The target is the bacterial glycine cleavage system H protein.

Target sequence: MNFPENLRYTKDHEWIRVEGDVAIIGITDFAQHELGDIVYVEVETIGQSLEAGSVFGTVEAVKTVSDLYLPLAGTITELNPNLNNNPELVNSDPYGEGWMVKMKLNNVADVDTLMDAAAYQSLVS

Starting minibinder sequence: SDEEEVEAIVYRARQIIAEAMRAIREFTPENRRRIKKKLEKLLAMLIAIREIIERKIREVSSEELKELLRRAVRRVESAEEAVEEKLLQ

A model of the two together, with the target as the first chain:
Amino acid sequence: MNFPENLRYTKDHEWIRVEGDVAIIGITDFAQHELGDIVYVEVETIGQSLEAGSVFGTVEAVKTVSDLYLPLAGTITELNPNLNNNPELVNSDPYGEGWMVKMKLNNVADVDTLMDAAAYQSLVS
Amino acid sequence: SDEEEVEAIVYRARQIIAEAMRAIREFTPENRRRIKKKLEKLLAMLIAIREIIERKIREVSSEELKELLRRAVRRVESAEEAVEEKLLQ
């Protein structure tokens, strides 16, 4: 399992990478292993302002459908345009090309409330 | 097991196909915009599951499982064609 140190993590297995007041969100390597082959990523919340912990979309795998939970409060601005035709990127490159959404954070300092890589690794180990 | 994985894949494909056929049957001029959006999602899902099936055909050794998967591919391809045709309307 890979746990990039430049990310923050949630108990629901999302990661977040913060660049200024903009953030990029996806699911962890652990999560994609647990889900198996991904068939579709659905996000209908583009343009919406949501609270931390809100469901912002779903990921559909062969075996199951799972909710996606927003790590921090903010406005979702973009769905990864590559996921419609290539949902397998979530499996093959979960921290890179498999990113799911971009968002503008309400309060960047809230990132300090999330788990670092060591804490997340302890959670899933 | 290969049998369990093939069973899950085929079952999921049947679900997606059924949903696609239902959406086609529900199509009316009044719901055209909504149903076309649903069909676009379903087409993406059909393409994804077909690629998963095609990969699984290459991975399993059982000719029985390969033939089951090949039949599933043909059904998925038929559904893709039906959805694509409806999306042109």
């Amino acid at each position: 399992m890979n746990f990039p140190e430049n990310l923050r993590y949630t108990k629901d297995h999302e990661w977040i990478r913060v660049e200024g007041d903009v953030a990029i969100i996806g699911i962890t390597d652990f999560a994609q292993h647990e889900l198996g082959d991904i068939v579709y990523v659905e996000v209908e919340t583009i343009g919406q302002s949501l609270e931390a912990g809100s469901v912002f979309g779903t990921v559909e795998a062969v075996k199951t459908v799972s909710d996606l939970y927003l790590p921090l409060a903010g406005t979702i601005t973009e769905l990864n345009p590559n996921l419609n035709n290539n949902p397998e990127l979530v499996n093959s490159d979960p921290y890179g090309e498999g990113w799911m959404v971009k968002m503008k954070l309400n309060n960047v300092a809230d990132v300090d409330t999330l788990m670092d890589a060591a804490a997340y690794q302890s959670l899933v180990s | 097991s290969d049998e369990e994985e093939v069973e899950a894949i085929v079952y999921r494909a049947r679900q997606i196909i059924a949903e696609a056929m239902r959406a086609i049957r529900e199509f009316t001029p009044e719901n055209r915009r909504r149903i076309k959006k649903k069909l676009e999602k379903l087409l993406a899902m059909l393409i994804a599951i077909r690629e998963i099936i095609e990969r699984k055909i290459r991975e399993v050794s059982s000719e029985e499982l390969k033939e089951l998967l090949r039949r599933a591919v043909r059904r998925v391809e038929s559904a893709e064609e039906a959805v694509e045709e409806k999306l042109l309307q």

Every structure and binding outcome here is a computed prediction, and nothing has been measured.

Note that the first substitution, A44W, is expected to weaken the complex greatly relative to the starting design, our initial baseline. A44 sits on the binder's second helix, where its methyl group rests against target Y40. With tryptophan there, the binder has no reliable predicted placement on the target. The likely reason is space: a helix lying this close to a tyrosine ring has little room for a bulky indole. We keep alanine.

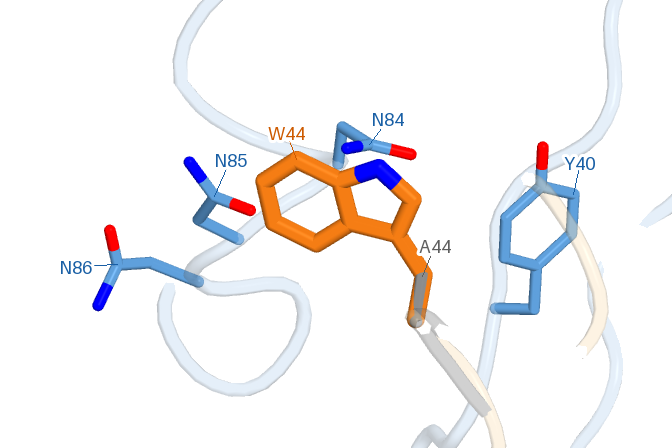
A44W overlaid on the baseline pose, with the old side chain in gray, the new one in orange and target Y40, N84, N85 and N86 in blue. Throughout, dashed lines are the polar contacts of just the one model drawn; the description keeps to bonds found in a majority of the models.

Basically, R12V pushes predicted binding far below the baseline. From the binder's first helix, R12 forms a salt bridge with target E60, donates a hydrogen bond to the backbone of target A61 and lies against target V62. Valine is short and uncharged, and its side chain cannot donate a hydrogen bond. The variant's docking is uncertain, so we can only infer that losing these polar interactions does the damage.

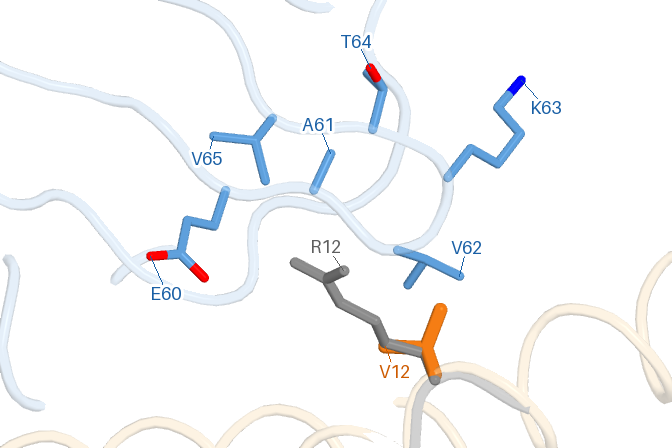
R12V overlaid on the baseline pose, beside the target stretch from E60 to V65.

R12W in the binder also sharply weakens modelled binding, and no dependable arrangement of the complex emerges. Tryptophan offers plenty of surface for packing, but it has no positive charge to pair with target E60. Since a small and a large hydrophobic residue both fare badly, the position seems to need arginine's charge and flexible reach. R12 stays.

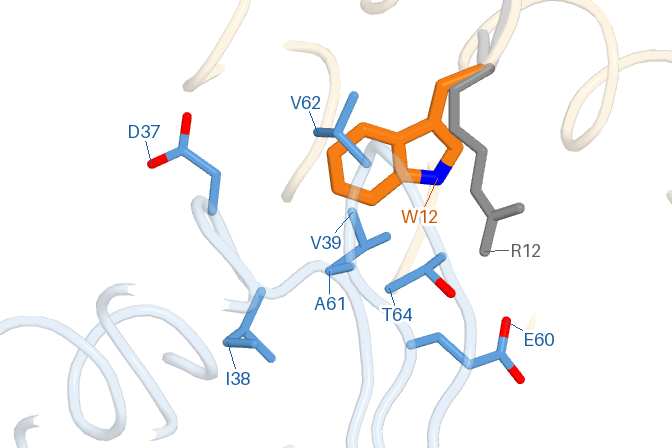
R12W superimposed on the baseline pose, with target residues including D37, V39, E60, A61 and V62.

Assessed with I49S, the binder is predicted to underperform the baseline by a wide margin. I49, on the second helix, only grazes target V39 and V62, and the serine variant cannot be placed with confidence. Such light contacts do not explain so large a loss. Perhaps isoleucine supports the binder's own packing or shelters the hydrophobic contacts around it, which a small polar residue would do poorly. The substitution is dropped.

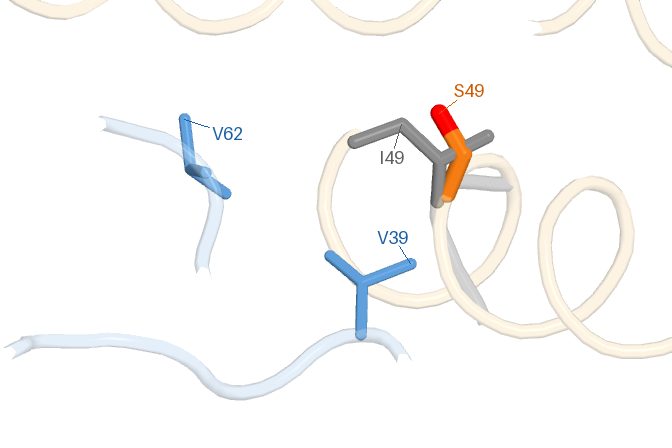
I49S laid over the baseline pose, near target V39 and V62.

I52T versus the baseline gives a large predicted advantage to the baseline. I52, a turn further along the second helix, nestles against the target loop residues D37 and V62. Threonine keeps the branched shape but is shorter and carries a hydroxyl, and the variant has no clear binding position. Plausibly, it covers V62 less well and puts a polar group where a nonpolar one fits better. We retain isoleucine.

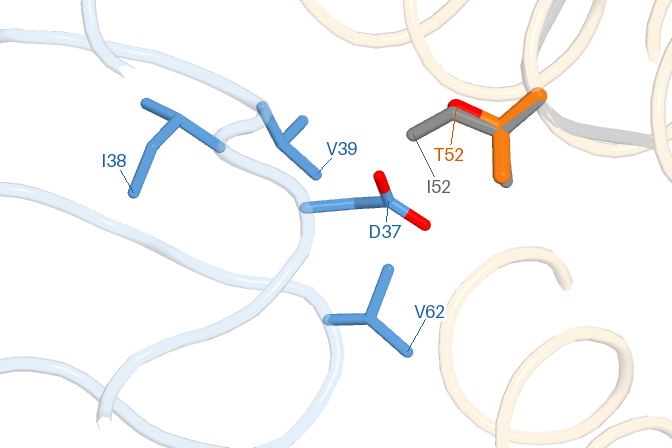
I52T overlaid on the baseline pose, with target D37, I38, V39 and V62.

Under M45V, the interface is expected to become much weaker. M45 extends from the binder's second helix across V39 and Y40, which lie in a target strand. The variant's placement is too uncertain to show new contacts, but valine probably cannot reach as far. It also branches right beside the backbone, which suits a helix less well. The starting design remains the baseline.

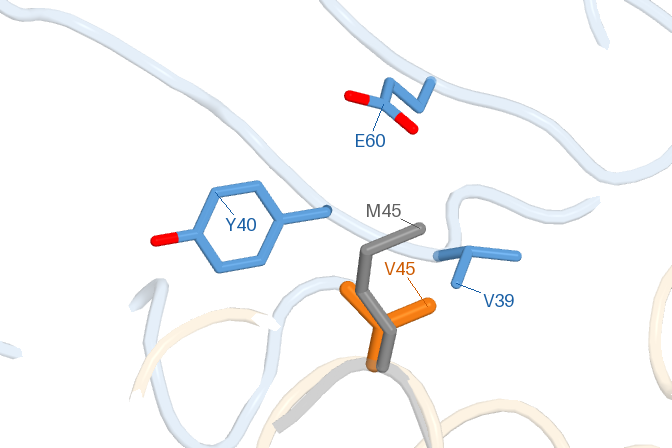
M45V superimposed on the baseline pose, with target V39, Y40 and E60.

Note that A48R is expected to strengthen the complex. Alanine at this second-helix position touches only target V39. Arginine keeps that contact, stretches to P87 and E88 on a target helix, and hydrogen-bonds to the backbone of target I38. A long side chain apparently uses surface that alanine leaves uncovered, although this variant alone cannot separate the value of the packing from that of the hydrogen bond. A48R is carried forward into the new baseline.

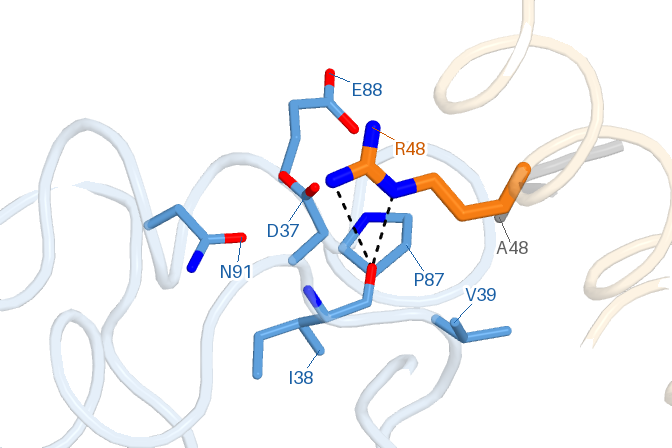
A48R among target D37, I38, V39, P87, E88 and N91.

Put simply, R55Q drives predicted binding steeply downward from this new baseline. R55, on the binder's second helix, makes a salt bridge with target D37. Glutamine can form hydrogen bonds, but it is neutral and shorter, and the variant lacks a well-defined bound position. This suggests that polarity alone cannot replace the charge pair, and R55 is kept.

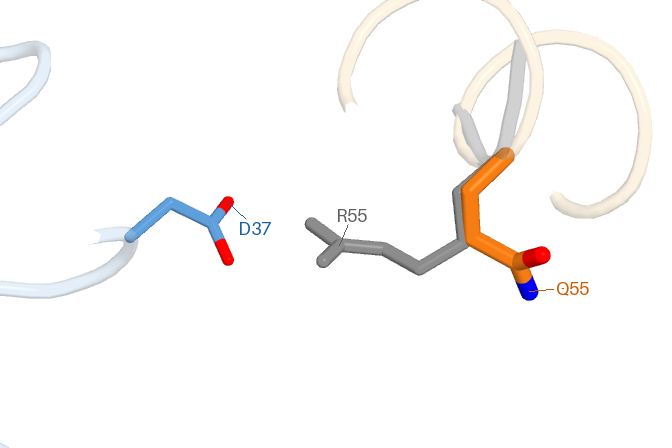
R55Q laid over the baseline pose, next to target D37.

R55G in the binder likewise weakens computed binding severely and leaves the docking unresolved. Glycine has no side chain to offer target D37, and its flexibility tends to destabilize helices. What it shares with glutamine is the absence of a positive charge, so the missing salt bridge is the simplest reading of both results. The baseline is unchanged.

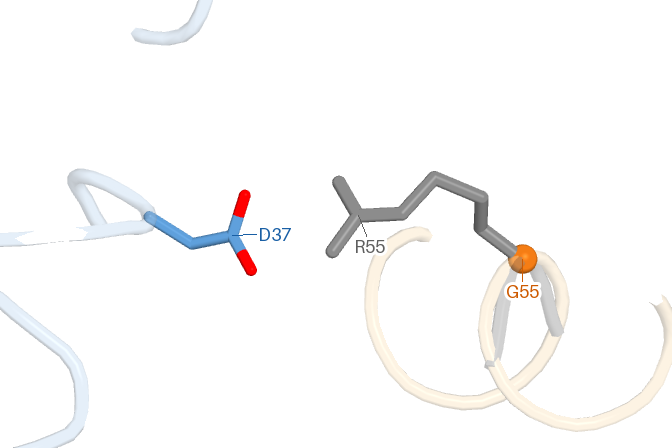
R55G overlaid on the baseline pose, with target D37.

With K41M, the binder is predicted to fall far short of the baseline. K41, on the second helix, lies against target Y40 and E42 and forms salt bridges with target E42 and E60. Methionine preserves only the contact with Y40. The comparison is instructive because methionine resembles lysine's long, unbranched stem without the charged tip. We can reasonably infer that the charge matters on this acidic surface, and lysine stays.

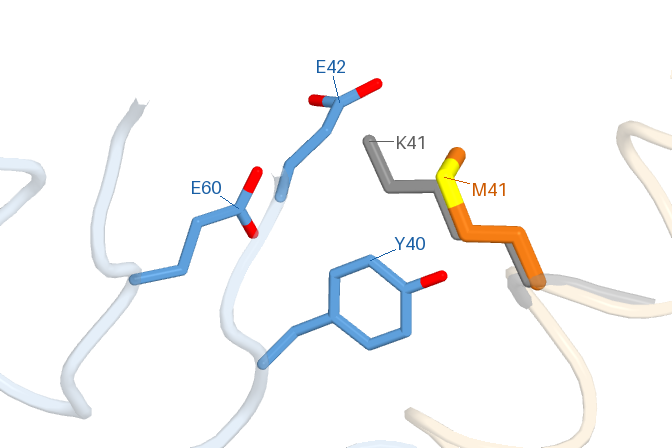
K41M beside target Y40, E42 and E60.

M45L against the baseline comes out heavily in the baseline's favor for modelled binding. Yet leucine touches target V39 and Y40 just as methionine does, so the contact partners do not account for the loss. One possibility, consistent with M45V, is that a branched side chain fits this space less well than a slender, flexible one. Even a conservative substitution can be costly, and this one is not adopted.

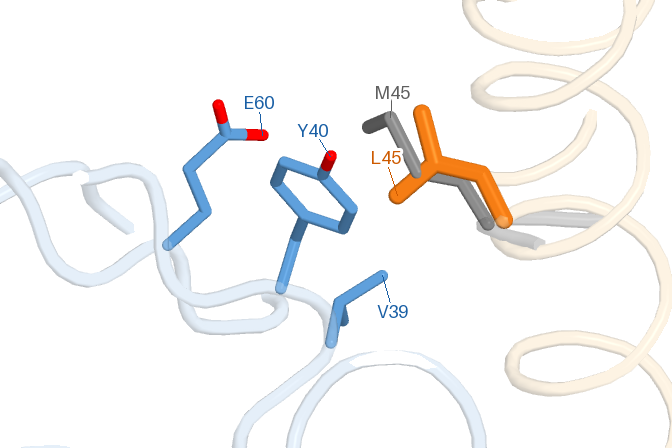
M45L beside target V39, Y40 and E60.

Under K41V, the predicted interface becomes far weaker than the baseline's, and the binder finds no convincing position on the target. Valine lacks the charge that lysine presents to target E42 and E60, along with much of the length it lays against target Y40. Together with K41M, this points to a need for a long, positive side chain. We again keep K41.

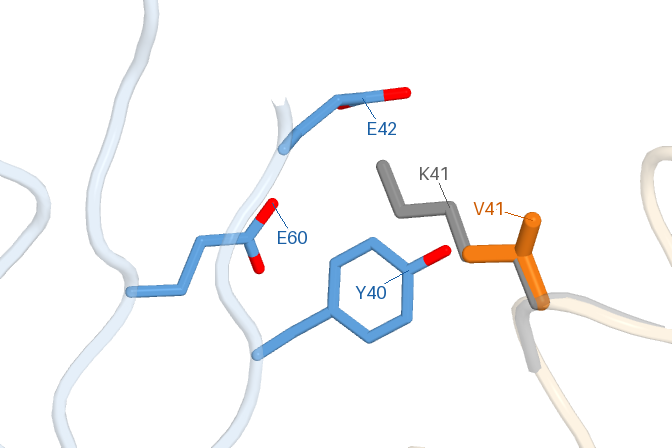
K41V superimposed on the baseline pose, with target Y40, E42 and E60.

Note that R48D is expected to weaken the complex drastically. The baseline's arginine bonds to the backbone of target I38 and contacts target V39, P87 and E88, whereas the aspartate variant gives no trustworthy bound structure. Aspartate is probably too short to span this patch, and it would bring negative charge toward target D37 and E88. R48 remains.

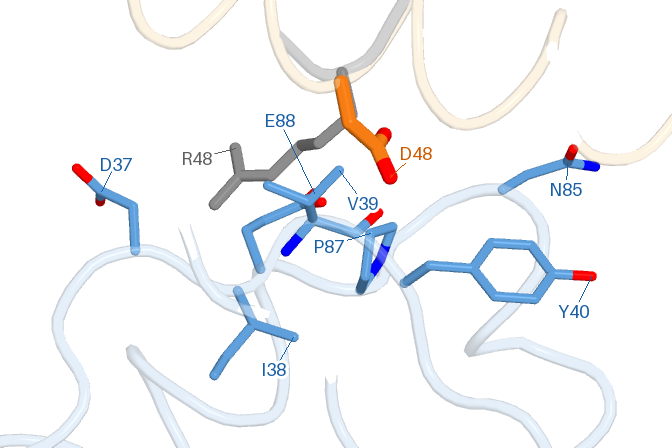
R48D laid over the baseline pose, with target residues including D37, I38, V39, P87 and E88.

Basically, M45R pushes predicted binding upward. Arginine maintains the packing against target V39 and Y40 and adds a salt bridge with target E60. Its neighbors adjust too: binder K41 gives up its salt bridge to E60 and gains one to target E44, binder R12 now packs against E60, and binder I9 meets target V62. Arginine's unbranched stem seems to do methionine's job, which valine and leucine may not manage, while its tip complements a nearby acid. M45R joins A48R in the baseline.

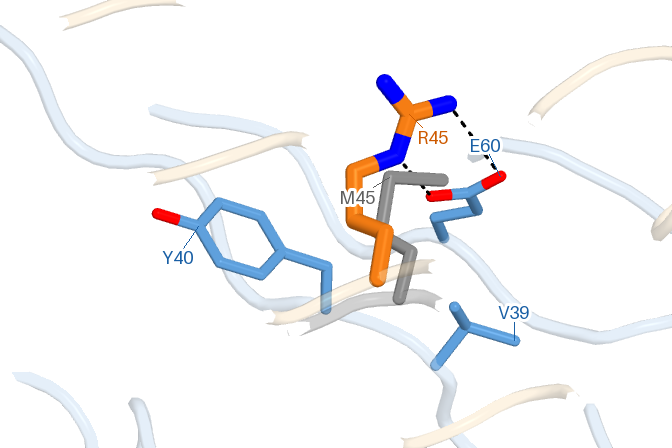
M45R with target V39, Y40 and E60.

R14E in the binder strengthens modelled binding to the target. Position 14 is on the first helix, and neither arginine nor glutamate makes a persistent target contact there, so the contacts offer no explanation. An indirect effect on the binder's helix or its internal charge balance is conceivable, but that is conjecture. R14E is carried forward with M45R and A48R.

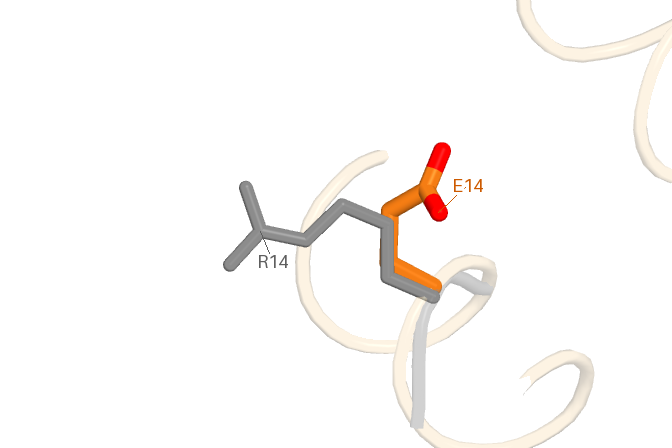
R14E on the binder, with no target residue near enough to be drawn.

Assessed with R48M, the binder is predicted to perform about like the baseline. Methionine still lies against target V39 and P87, but loses the hydrogen bond to target I38 and the contact with target E88. Elsewhere, binder K37 gains a salt bridge with target E44, and binder K41 stops packing against target E42. The tie suggests that reaching across V39 and P87 matters more here than charge or hydrogen bonding, though the new salt bridge may be compensating. With no clear gain, R48 stays.

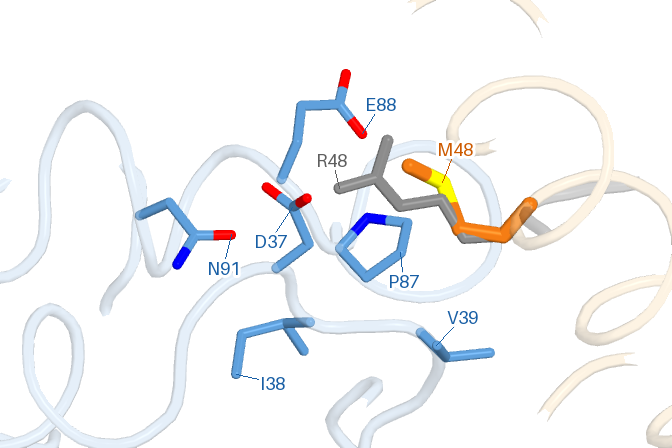
R48M among target D37, I38, V39, P87, E88 and N91.

The best design overall is R14E+M45R+A48R. It is predicted to bind far better than the starting design, and its interface is modelled with confidence.

Final sequence: SDEEEVEAIVYRAEQIIAEAMRAIREFTPENRRRIKKKLEKLLARLIRIREIIERKIREVSSEELKELLRRAVRRVESAEEAVEEKLLQ

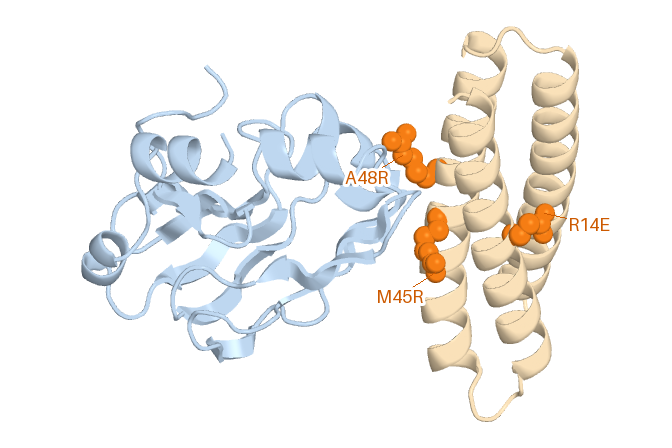
The whole final complex, with the target in pale blue, the binder in pale orange and the side chains changed by R14E+M45R+A48R as orange spheres.

For this target, the predictions favor long, positively charged side chains that pack with their stems and pair with acids at their tips. On the binder's first helix, that means R12 against target E60 and the backbone of A61 and V62. On the second, it means K41 for target E42 and E44, R45 lying across target V39 and Y40 to reach E60, and R55 for target D37. Binder position 48 appears mainly to need length, since arginine and methionine both span target V39 and P87. Around these, the predictions favor a small A44 against target Y40 and isoleucines at 49 and 52 near target V62. Glutamate is also preferred to arginine at binder position 14, for reasons the contacts do not reveal.

They disfavor a bulky ring at binder position 44, branched side chains at 45, a short acid at 48, smaller polar residues at 49 and 52, and removal of the positive charge at 12, 41 or 55.